Minibinder design against a Methanosarcinaceae acyl-coenzyme A synthetase

The binder covers a broad, largely hydrophobic surface of the target, running from its N-terminal helices and loops across a central helix and neighboring strands to an arginine-bearing helix. The target is an acyl-coenzyme A synthetase/AMP-(fatty) acid ligase from Methanosarcinaceae, and the sequence used may be a single domain of it. All structures and binding effects described here are predictions, and nothing has been measured.

Target sequence: MTSLLSQFVSKTDFESYEDFQENFKILVPENFNFAYDVVDAYARNFPEKLAMIWCDDFGNERIFTFKDLKYYSDKAANFFVKHGIGKGDYVMLTLKSRYDFWFCILGLHKLGAIAVPATHMLKTRDIVYRIERAGLKMIVCIAEDDVPEQVDEAHAECGDVPLKKSQGRRRSPGRLD

Starting binder, 76 residues: SFLAFAFFTGLNLAKQFGNTDDYAEFFGLLLWANQLKKKGKKEEYEETKKEIKEKIKKFDNFFKDFVQEIYDYFFS

The two are predicted to dock like this:
């Protein structure tokens, strides 16, 4: 886990708080793209390497290799392009433990679009603020609880209405549709 | 893998709002807290958690929710 991050930070183990304050630095190259430079690179060189294990509270489990991450993030990127999302565009994503939102994040990274993660517990006022503050082009929201209704109420209050897309089914958590 | 996703997603977003240095301090403190926990330094660990909470308050409201969710996940 931390071995991947060790490539992008000066050090990960410190002798003291002072050592941490003086010597911790981020070493990420200019124009670095995590989706292309890490995920897809691993997919080319180590396609069957385990990249992600997803579980829910009911014992369901999905296991993804780097080949899988490349495949699904490419599909997500194509979905976003199909709906007019490109470089510099802001897309809000409801954060909940669904693996398809990780693929959406990677897809947006591939396009140079900006993922705006948001809790599924946002209220109408919070959503309006984000639409106006960031100029959201799209909202990808979870189809659970009252999230779609909160987004609809926010859209009614805003002059410019981002494209709304819902994911999941109200009956079956963990399913991508 | 969550830490890697969170780190790079947050770094990309921080660049858009000019918060890169503040985000680096935030994430570095998470790593420092993890080290303190592994070494059994409970008092320093709890002090570091409080310091992180205070730094979250200084982020722009838009970015604050994102770093708060990372905090909640990391310390759950």
């Amino acid at each position: 886990m931390t071995s991947l991050l060790s490539q992008f930070v000066s050090k990960t183990d410190f002798e003291s708080y002072e050592d941490f304050q003086e010597n911790f630095k981020i070493l990420v190259p200019e124009n670095f793209n995590f989706a292309y430079d890490v995920v897809d690179a691993y997919a080319r060189n180590f396609p069957e390497k385990l990249a992600m294990i997803w579980c829910d509270d009911f014992g369901n489990e999905r296991i993804f290799t780097f080949k899988d991450l490349k495949y699904y993030s490419d599909k997500a990127a194509n979905f976003f392009v199909k709906h007019g999302i490109g470089k510099g565009d802001y897309v809000m994503l409801t954060l909940k433990s669904r693996y398809d939102f990780w693929f959406c994040i990677l897809g947006l990274h591939k396009l140079g679009a900006i993922a705006v993660p948001a809790t599924h517990m946002l209220k109408t006022r919070d959503i309006v603020y984000r639409i106006e503050r960031a100029g959201l082009k799209m909202i990808v929201c979870i189809a659970e609880d009252d999230v779609p209704e909160q987004v609809d109420e926010a859209h009614a209050e805003c002059g410019d209405v981002p494209l709304k897309k819902s994911q999941g089914r109200r009956r079956s958590p963990g399913r991508l549709d | 893998s969550f830490l890697a996703f969170a780190f790079f997603t947050g770094l990309n977003l921080a660049k858009q709002f000019g918060n890169t240095d503040d985000y680096a301090e935030f994430f570095g403190l998470l790593l420092w807290a993890n080290q303190l926990k592994k070494k059994g330094k409970k008092e320093e660990y709890e002090e570091t958690k409080k310091e992180i909470k205070e730094k979250i308050k200084k982020f722009d409201n838009f970015f604050k929710d994102f770093v708060q969710e990372i905090y909640d996940y990391f310390f759950s």

At the start, binder helix 1 lies against target residues including L5, F34 and W102, while helix 2 covers the target's stretch from D13 to I26. A later binder loop and helix 4 meet target V116, P117, R130 and R133. Each trial is made from and compared with the reference, meaning the best design so far.

Trial 1. E51V, in binder helix 3, leaves predicted binding about the same. The glutamate forms a hydrogen bond with target Y17, whereas valine has no stable contact with the target. That bond appears to be worth little, perhaps because water can satisfy both partners. The starting design remains the reference.

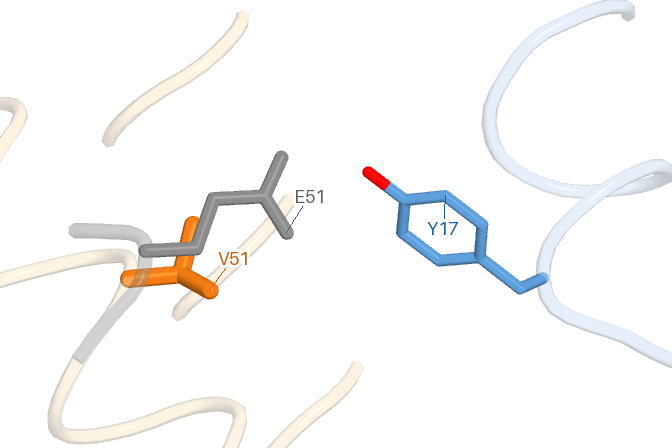
E51V beside target Y17, with the old side chain in gray, the new one in orange and target residues in blue. These views use one predicted model apiece and draw its polar contacts as dashes; the discussion ignores those that don't recur across predictions.

Trial 2. L3K, near the beginning of helix 1, is computed to be neutral. Leucine rests against target M1, and lysine gives up that contact without finding a lasting partner. Contact with the very end of the target chain seems to add little. The mutation is not kept.

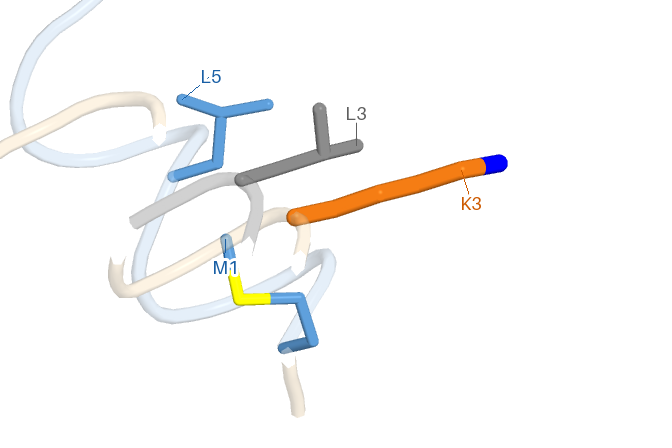
L3K with target M1 and L5.

Trial 3. With F2L in helix 1, the binder is predicted to bind about as well as the reference. Leucine keeps the phenylalanine's contact with target W102 and adds target M52, while binder L3 reaches target L5. An aromatic ring appears unnecessary here, but the added contacts bring no clear benefit, so F2 stays.

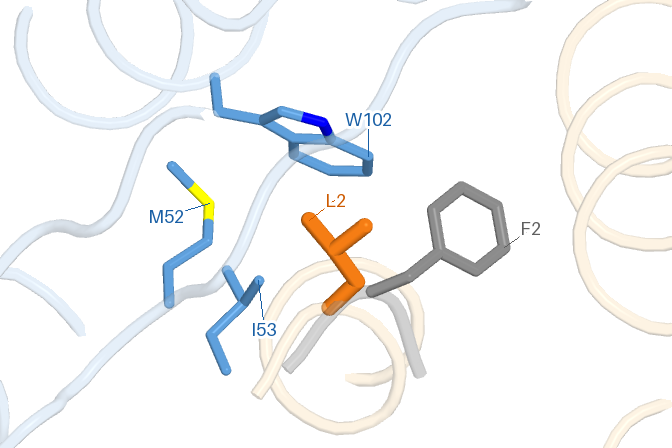
F2L with target M52, I53 and W102.

Trial 4. L3V makes no appreciable difference to predicted binding. The shorter valine loses target M1 and only grazes target L5, which binder L31 now also contacts. Together with the lysine result, this suggests that position 3 is tolerant. The reference is unchanged.

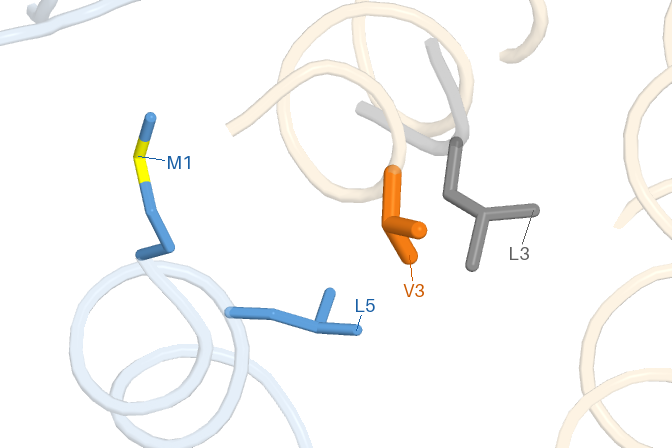
L3V with target M1 and L5.

Trial 5. F7S, in helix 1, is computed to be neutral. Phenylalanine lies against target L5 and I26, while serine retains only a faint contact with L5. Removing so much hydrophobic surface might be expected to cost something, and the contacts do not explain why it does not. F7 is retained.

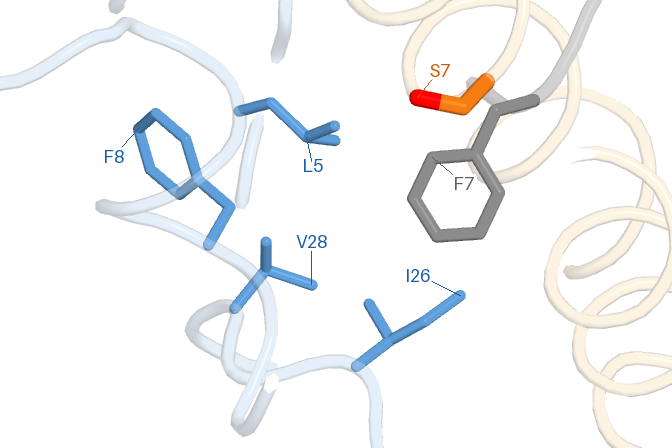
F7S with target L5, F8, I26 and V28.

Trial 6. Predicted binding holds level with F2M. Like leucine before it, methionine preserves the contact with target W102 and adds target M52. This patch seems to accept aromatic, branched and flexible hydrophobic side chains about equally. The starting design is still the reference.

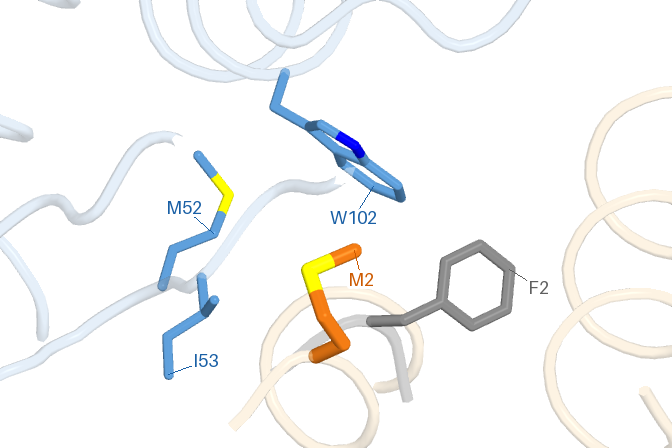
F2M with target M52, I53 and W102.

Trial 7. S1L at the binder's N-terminus and F62D in the loop before helix 4 are together predicted to bind worse. In the reference, S1 hydrogen-bonds to the backbone of target A51, and F62 sits among target V116, Y129, R130, R133 and A134. The mutant cannot be placed reliably on the target, so its contacts are unknown. Aspartate may be costly to bury despite the nearby arginines, and leucine lacks the serine hydroxyl, but the two effects cannot be separated. Both mutations are dropped.

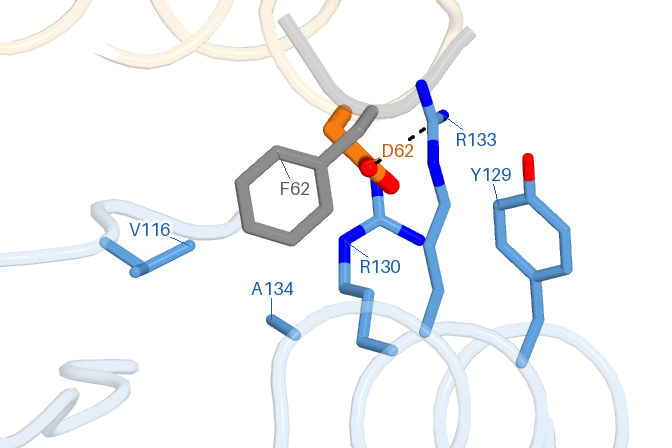
F62D with target V116, Y129, R130, R133 and A134.

Trial 8. F62L is computed to be favorable. Leucine stays against target V116, R130 and R133, although in this model it lacks the ring's contacts with Y129 and A134. In helix 1, binder F8 gains target L4, and binder T9 gains target F34 and W102. Leucine suits the valine and the hydrocarbon stems of the arginines, and its smaller size may let the rest of the binder settle more closely. The F62L design becomes the reference.

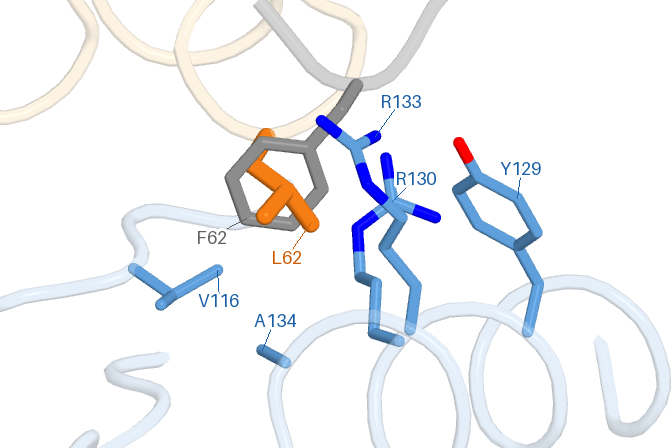
F62L with target V116, Y129, R130, R133 and A134.

Trial 9. With A24Q in helix 2, the design is predicted to bind better. Alanine reaches only target I26, whereas glutamine extends along target F24, K25 and I26 and hydrogen-bonds to the I26 backbone. Binder L13 also picks up target I105. Loops often leave backbone groups unpaired, and the gain plausibly comes from an amide long enough to reach one. A24Q is carried forward.

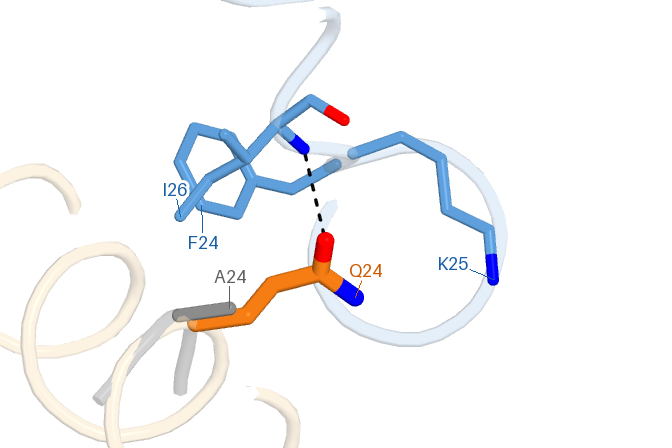
A24Q with target F24, K25 and I26.

Trial 10. W32Y, in helix 2, has little effect on computed binding. Tyrosine covers target F14, S16 and Y17 as tryptophan does, and adds a hydrogen bond to the backbone of target Y17. Binder A4 gains contact with target M1, and binder E51 with target Y17. The new bond may simply offset the smaller ring. The reference keeps W32.

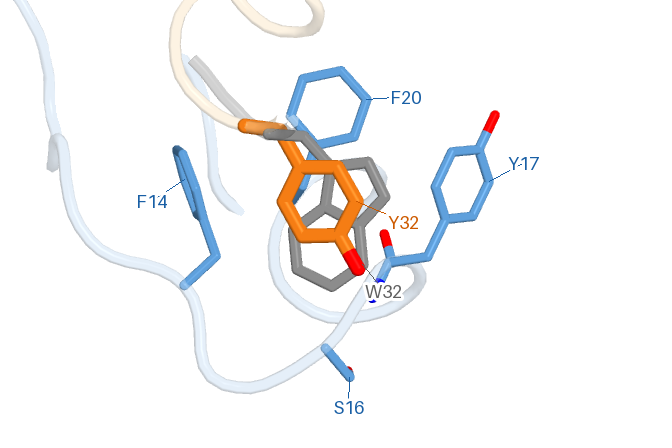
W32Y with target F14, S16, Y17 and F20.

Trial 11. L62F, which restores the starting loop residue, is predicted to bind far worse. In the current reference, leucine contacts target V116, R130, R133 and A134; phenylalanine trades A134 for Y129. Binder F8 loses target L4, and binder T9 loses target F34 and W102, the same contacts that appear in trial 8. This supports the inference that bulk at position 62 disturbs the seating of helix 1, though it does not explain why the loss exceeds the earlier gain. L62 stays.

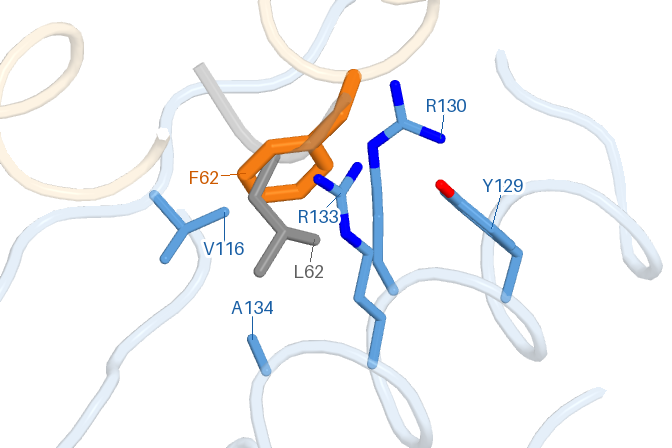
L62F with target V116, Y129, R130, R133 and A134.

Trial 12. Q35A, in helix 2, is computed to be unfavorable. Glutamine lies against target F14 and hydrogen-bonds to its backbone, while alanine only brushes target D13 and F14. Elsewhere, binder F5, F8 and L11 lose target W102, L4 and I26, respectively, and binder F5, W32 and K39 gain target A51, F20 and E15. The glutamine probably anchors this part of the helix to the target loop, and the new contacts do not appear to compensate. Q35 is retained.

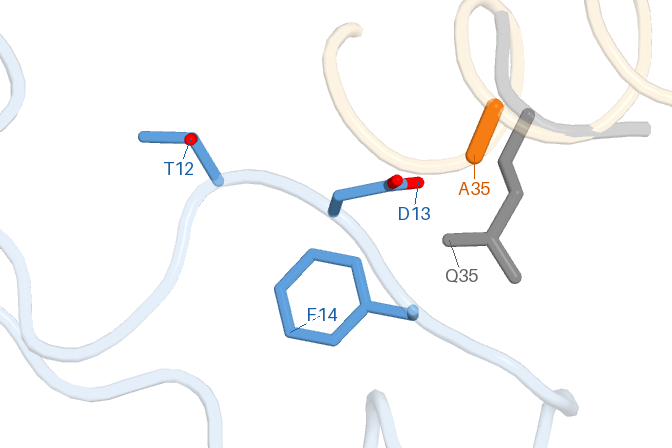
Q35A with target T12, D13 and F14.

Trial 13. T9D, in helix 1, gives a design predicted to bind far worse. Threonine fits against target F34 and W102, and aspartate replaces those contacts with a hydrogen bond to target H109. Binder L13 loses target I105 and A115, and binder F17 loses target I114, although binder F7 gains target V28. A likely cause is the cost of stripping water from a carboxylate in hydrophobic surroundings, which the hydrogen bond does not repay. The mutation is discarded.

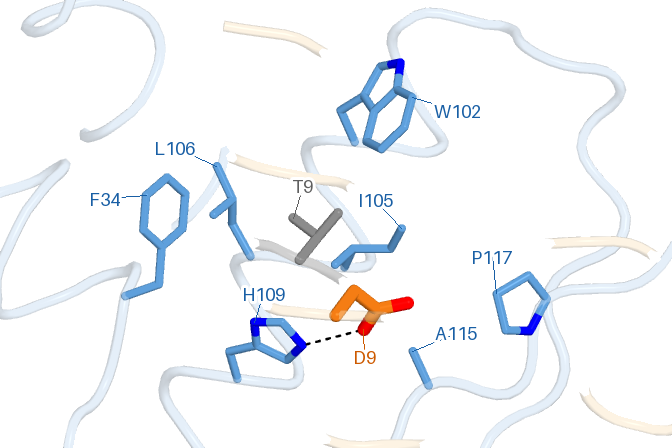
T9D with target F34, W102, I105, L106, H109, A115 and P117.

Trial 14. F17Y, in binder helix 1, is computed to be favorable. Phenylalanine contacts target I114 in the reference. Tyrosine keeps that contact, adds target Y90 and forms a hydrogen bond with the backbone of target A115, while binder L13 loses target P117. The hydroxyl seems to give the ring a polar attachment to the target strand without sacrificing its hydrophobic fit. F17Y joins A24Q and F62L in the reference.

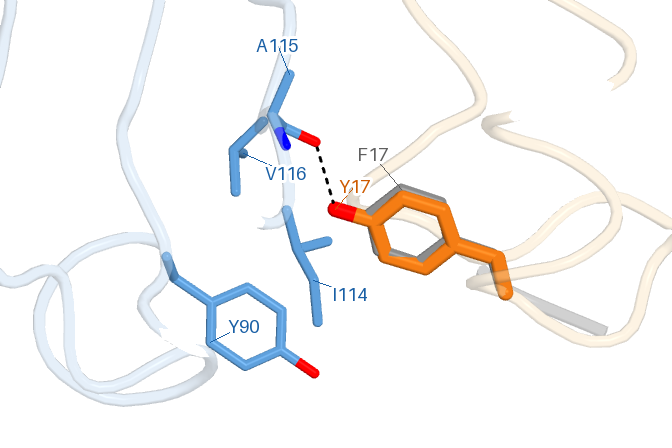
F17Y with target Y90, I114, A115 and V116.

Trial 15. F7L leaves predicted binding essentially unchanged. Phenylalanine touches target L5, V9 and I26, whereas leucine holds no persistent contact. Binder F2 gains target M52, binder A6 gains target W102, and binder F8 exchanges target F32 for L5. Binder N12 loses its hydrogen bond to target H109, and binder L31 loses target T12. As with serine, the ring at position 7 appears dispensable, but replacing it offers no advantage and F7 stays.

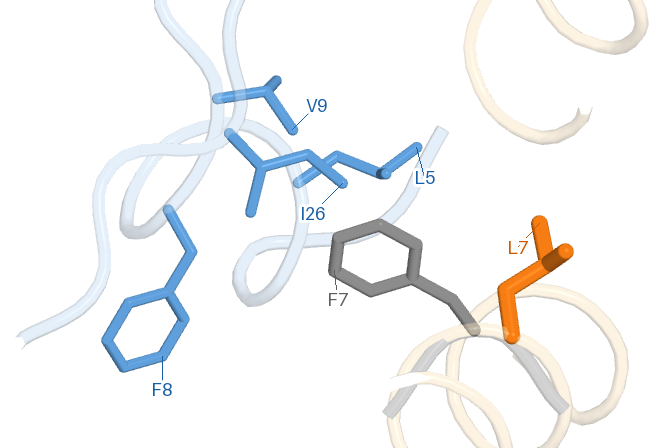
F7L with target L5, F8, V9 and I26.

Trial 16. N12M in helix 1 and E25F in helix 2 are computed to be neutral as a pair. Methionine gives up the asparagine's hydrogen bond to target H109 and spreads over target F32, N33, F34 and H109. Phenylalanine settles against target F20, which the glutamate hardly reaches. Binder E51 gains contact with target Y17, and binder T9 loses target F34. The added hydrophobic contact may balance the losses, but neither mutation is tested alone. Neither is kept.

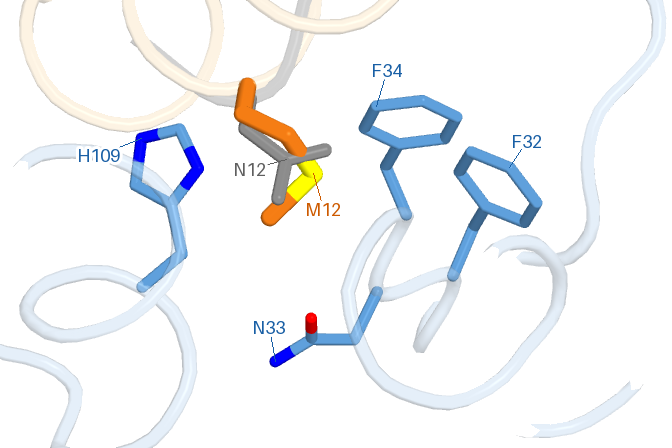
N12M with target F32, N33, F34 and H109.

Trial 17. With F5M and A6Y, neighbors in helix 1, the design is predicted to bind better. Methionine keeps the phenylalanine's contacts with target F34, M52, L69 and W102 but loses M1. Tyrosine lies against target W102, which alanine only skims. Binder F2 gains target M52 and binder Y23 gains target I26, while binder T9 loses target F34 and binder L13 loses target A115. A flexible side chain next to a new aromatic ring may fit better around the target's tryptophan, although the credit belongs to the pair. Both mutations are carried forward.

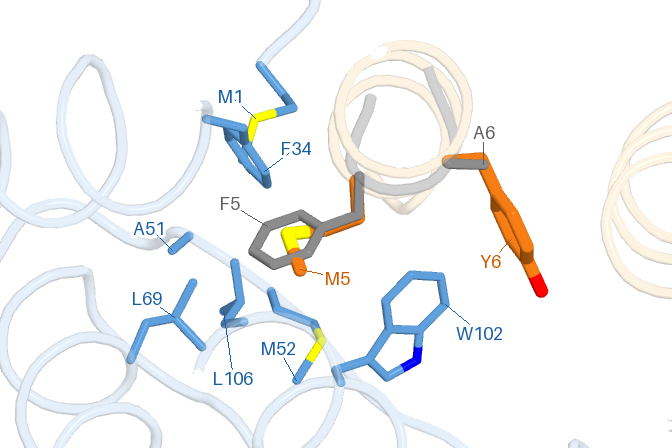
F5M and A6Y with target M1, F34, A51, M52, L69, W102 and L106.

The best design overall comes from trial 17 and carries F5M, A6Y, F17Y, A24Q and F62L. It is predicted to bind far better than the starting design, and its interface is modelled with confidence.

Final binder: SFLAMYFFTGLNLAKQYGNTDDYQEFFGLLLWANQLKKKGKKEEYEETKKEIKEKIKKFDNLFKDFVQEIYDYFFS

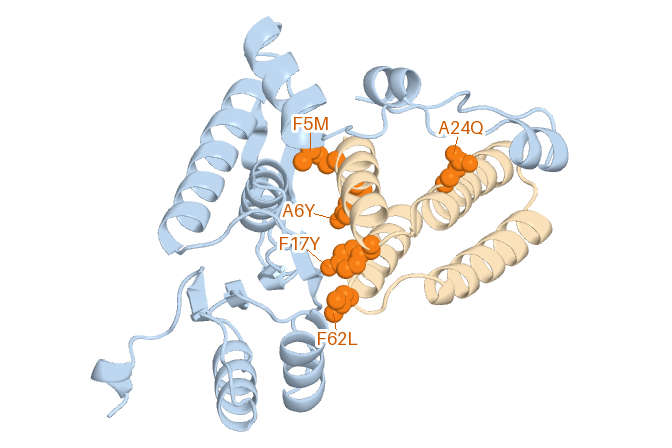
The whole final complex, with the target in pale blue, the binder in pale orange and the side chains that differ from the start as orange spheres.

For this target, the predictions favor a largely hydrophobic face on binder helix 1, set against target F34 and W102. M5 and Y6 serve well as a pair, alongside binder F8, which is never varied, and a small, uncharged threonine at position 9. At binder position 62, they favor a medium-sized aliphatic residue, leucine, against target V116, R130 and R133. Around these contacts, they reward neutral polar side chains that reach the target's backbone: binder Y17 to target A115, binder Q24 to target I26 and binder Q35 to target F14.

The predictions argue against aspartate at binder position 9, phenylalanine at 62 and alanine at 24 or 35, and against combining S1L with F62D. Binder positions 2, 3, 7, 32 and 51 tolerate the substitutions tried, though only hydrophobic residues are tested at 2 and only aromatic ones at 32. Extra contacts or a new hydrogen bond do not by themselves ensure better predicted binding, so each mutation is best judged together with its effect on the rest of the interface.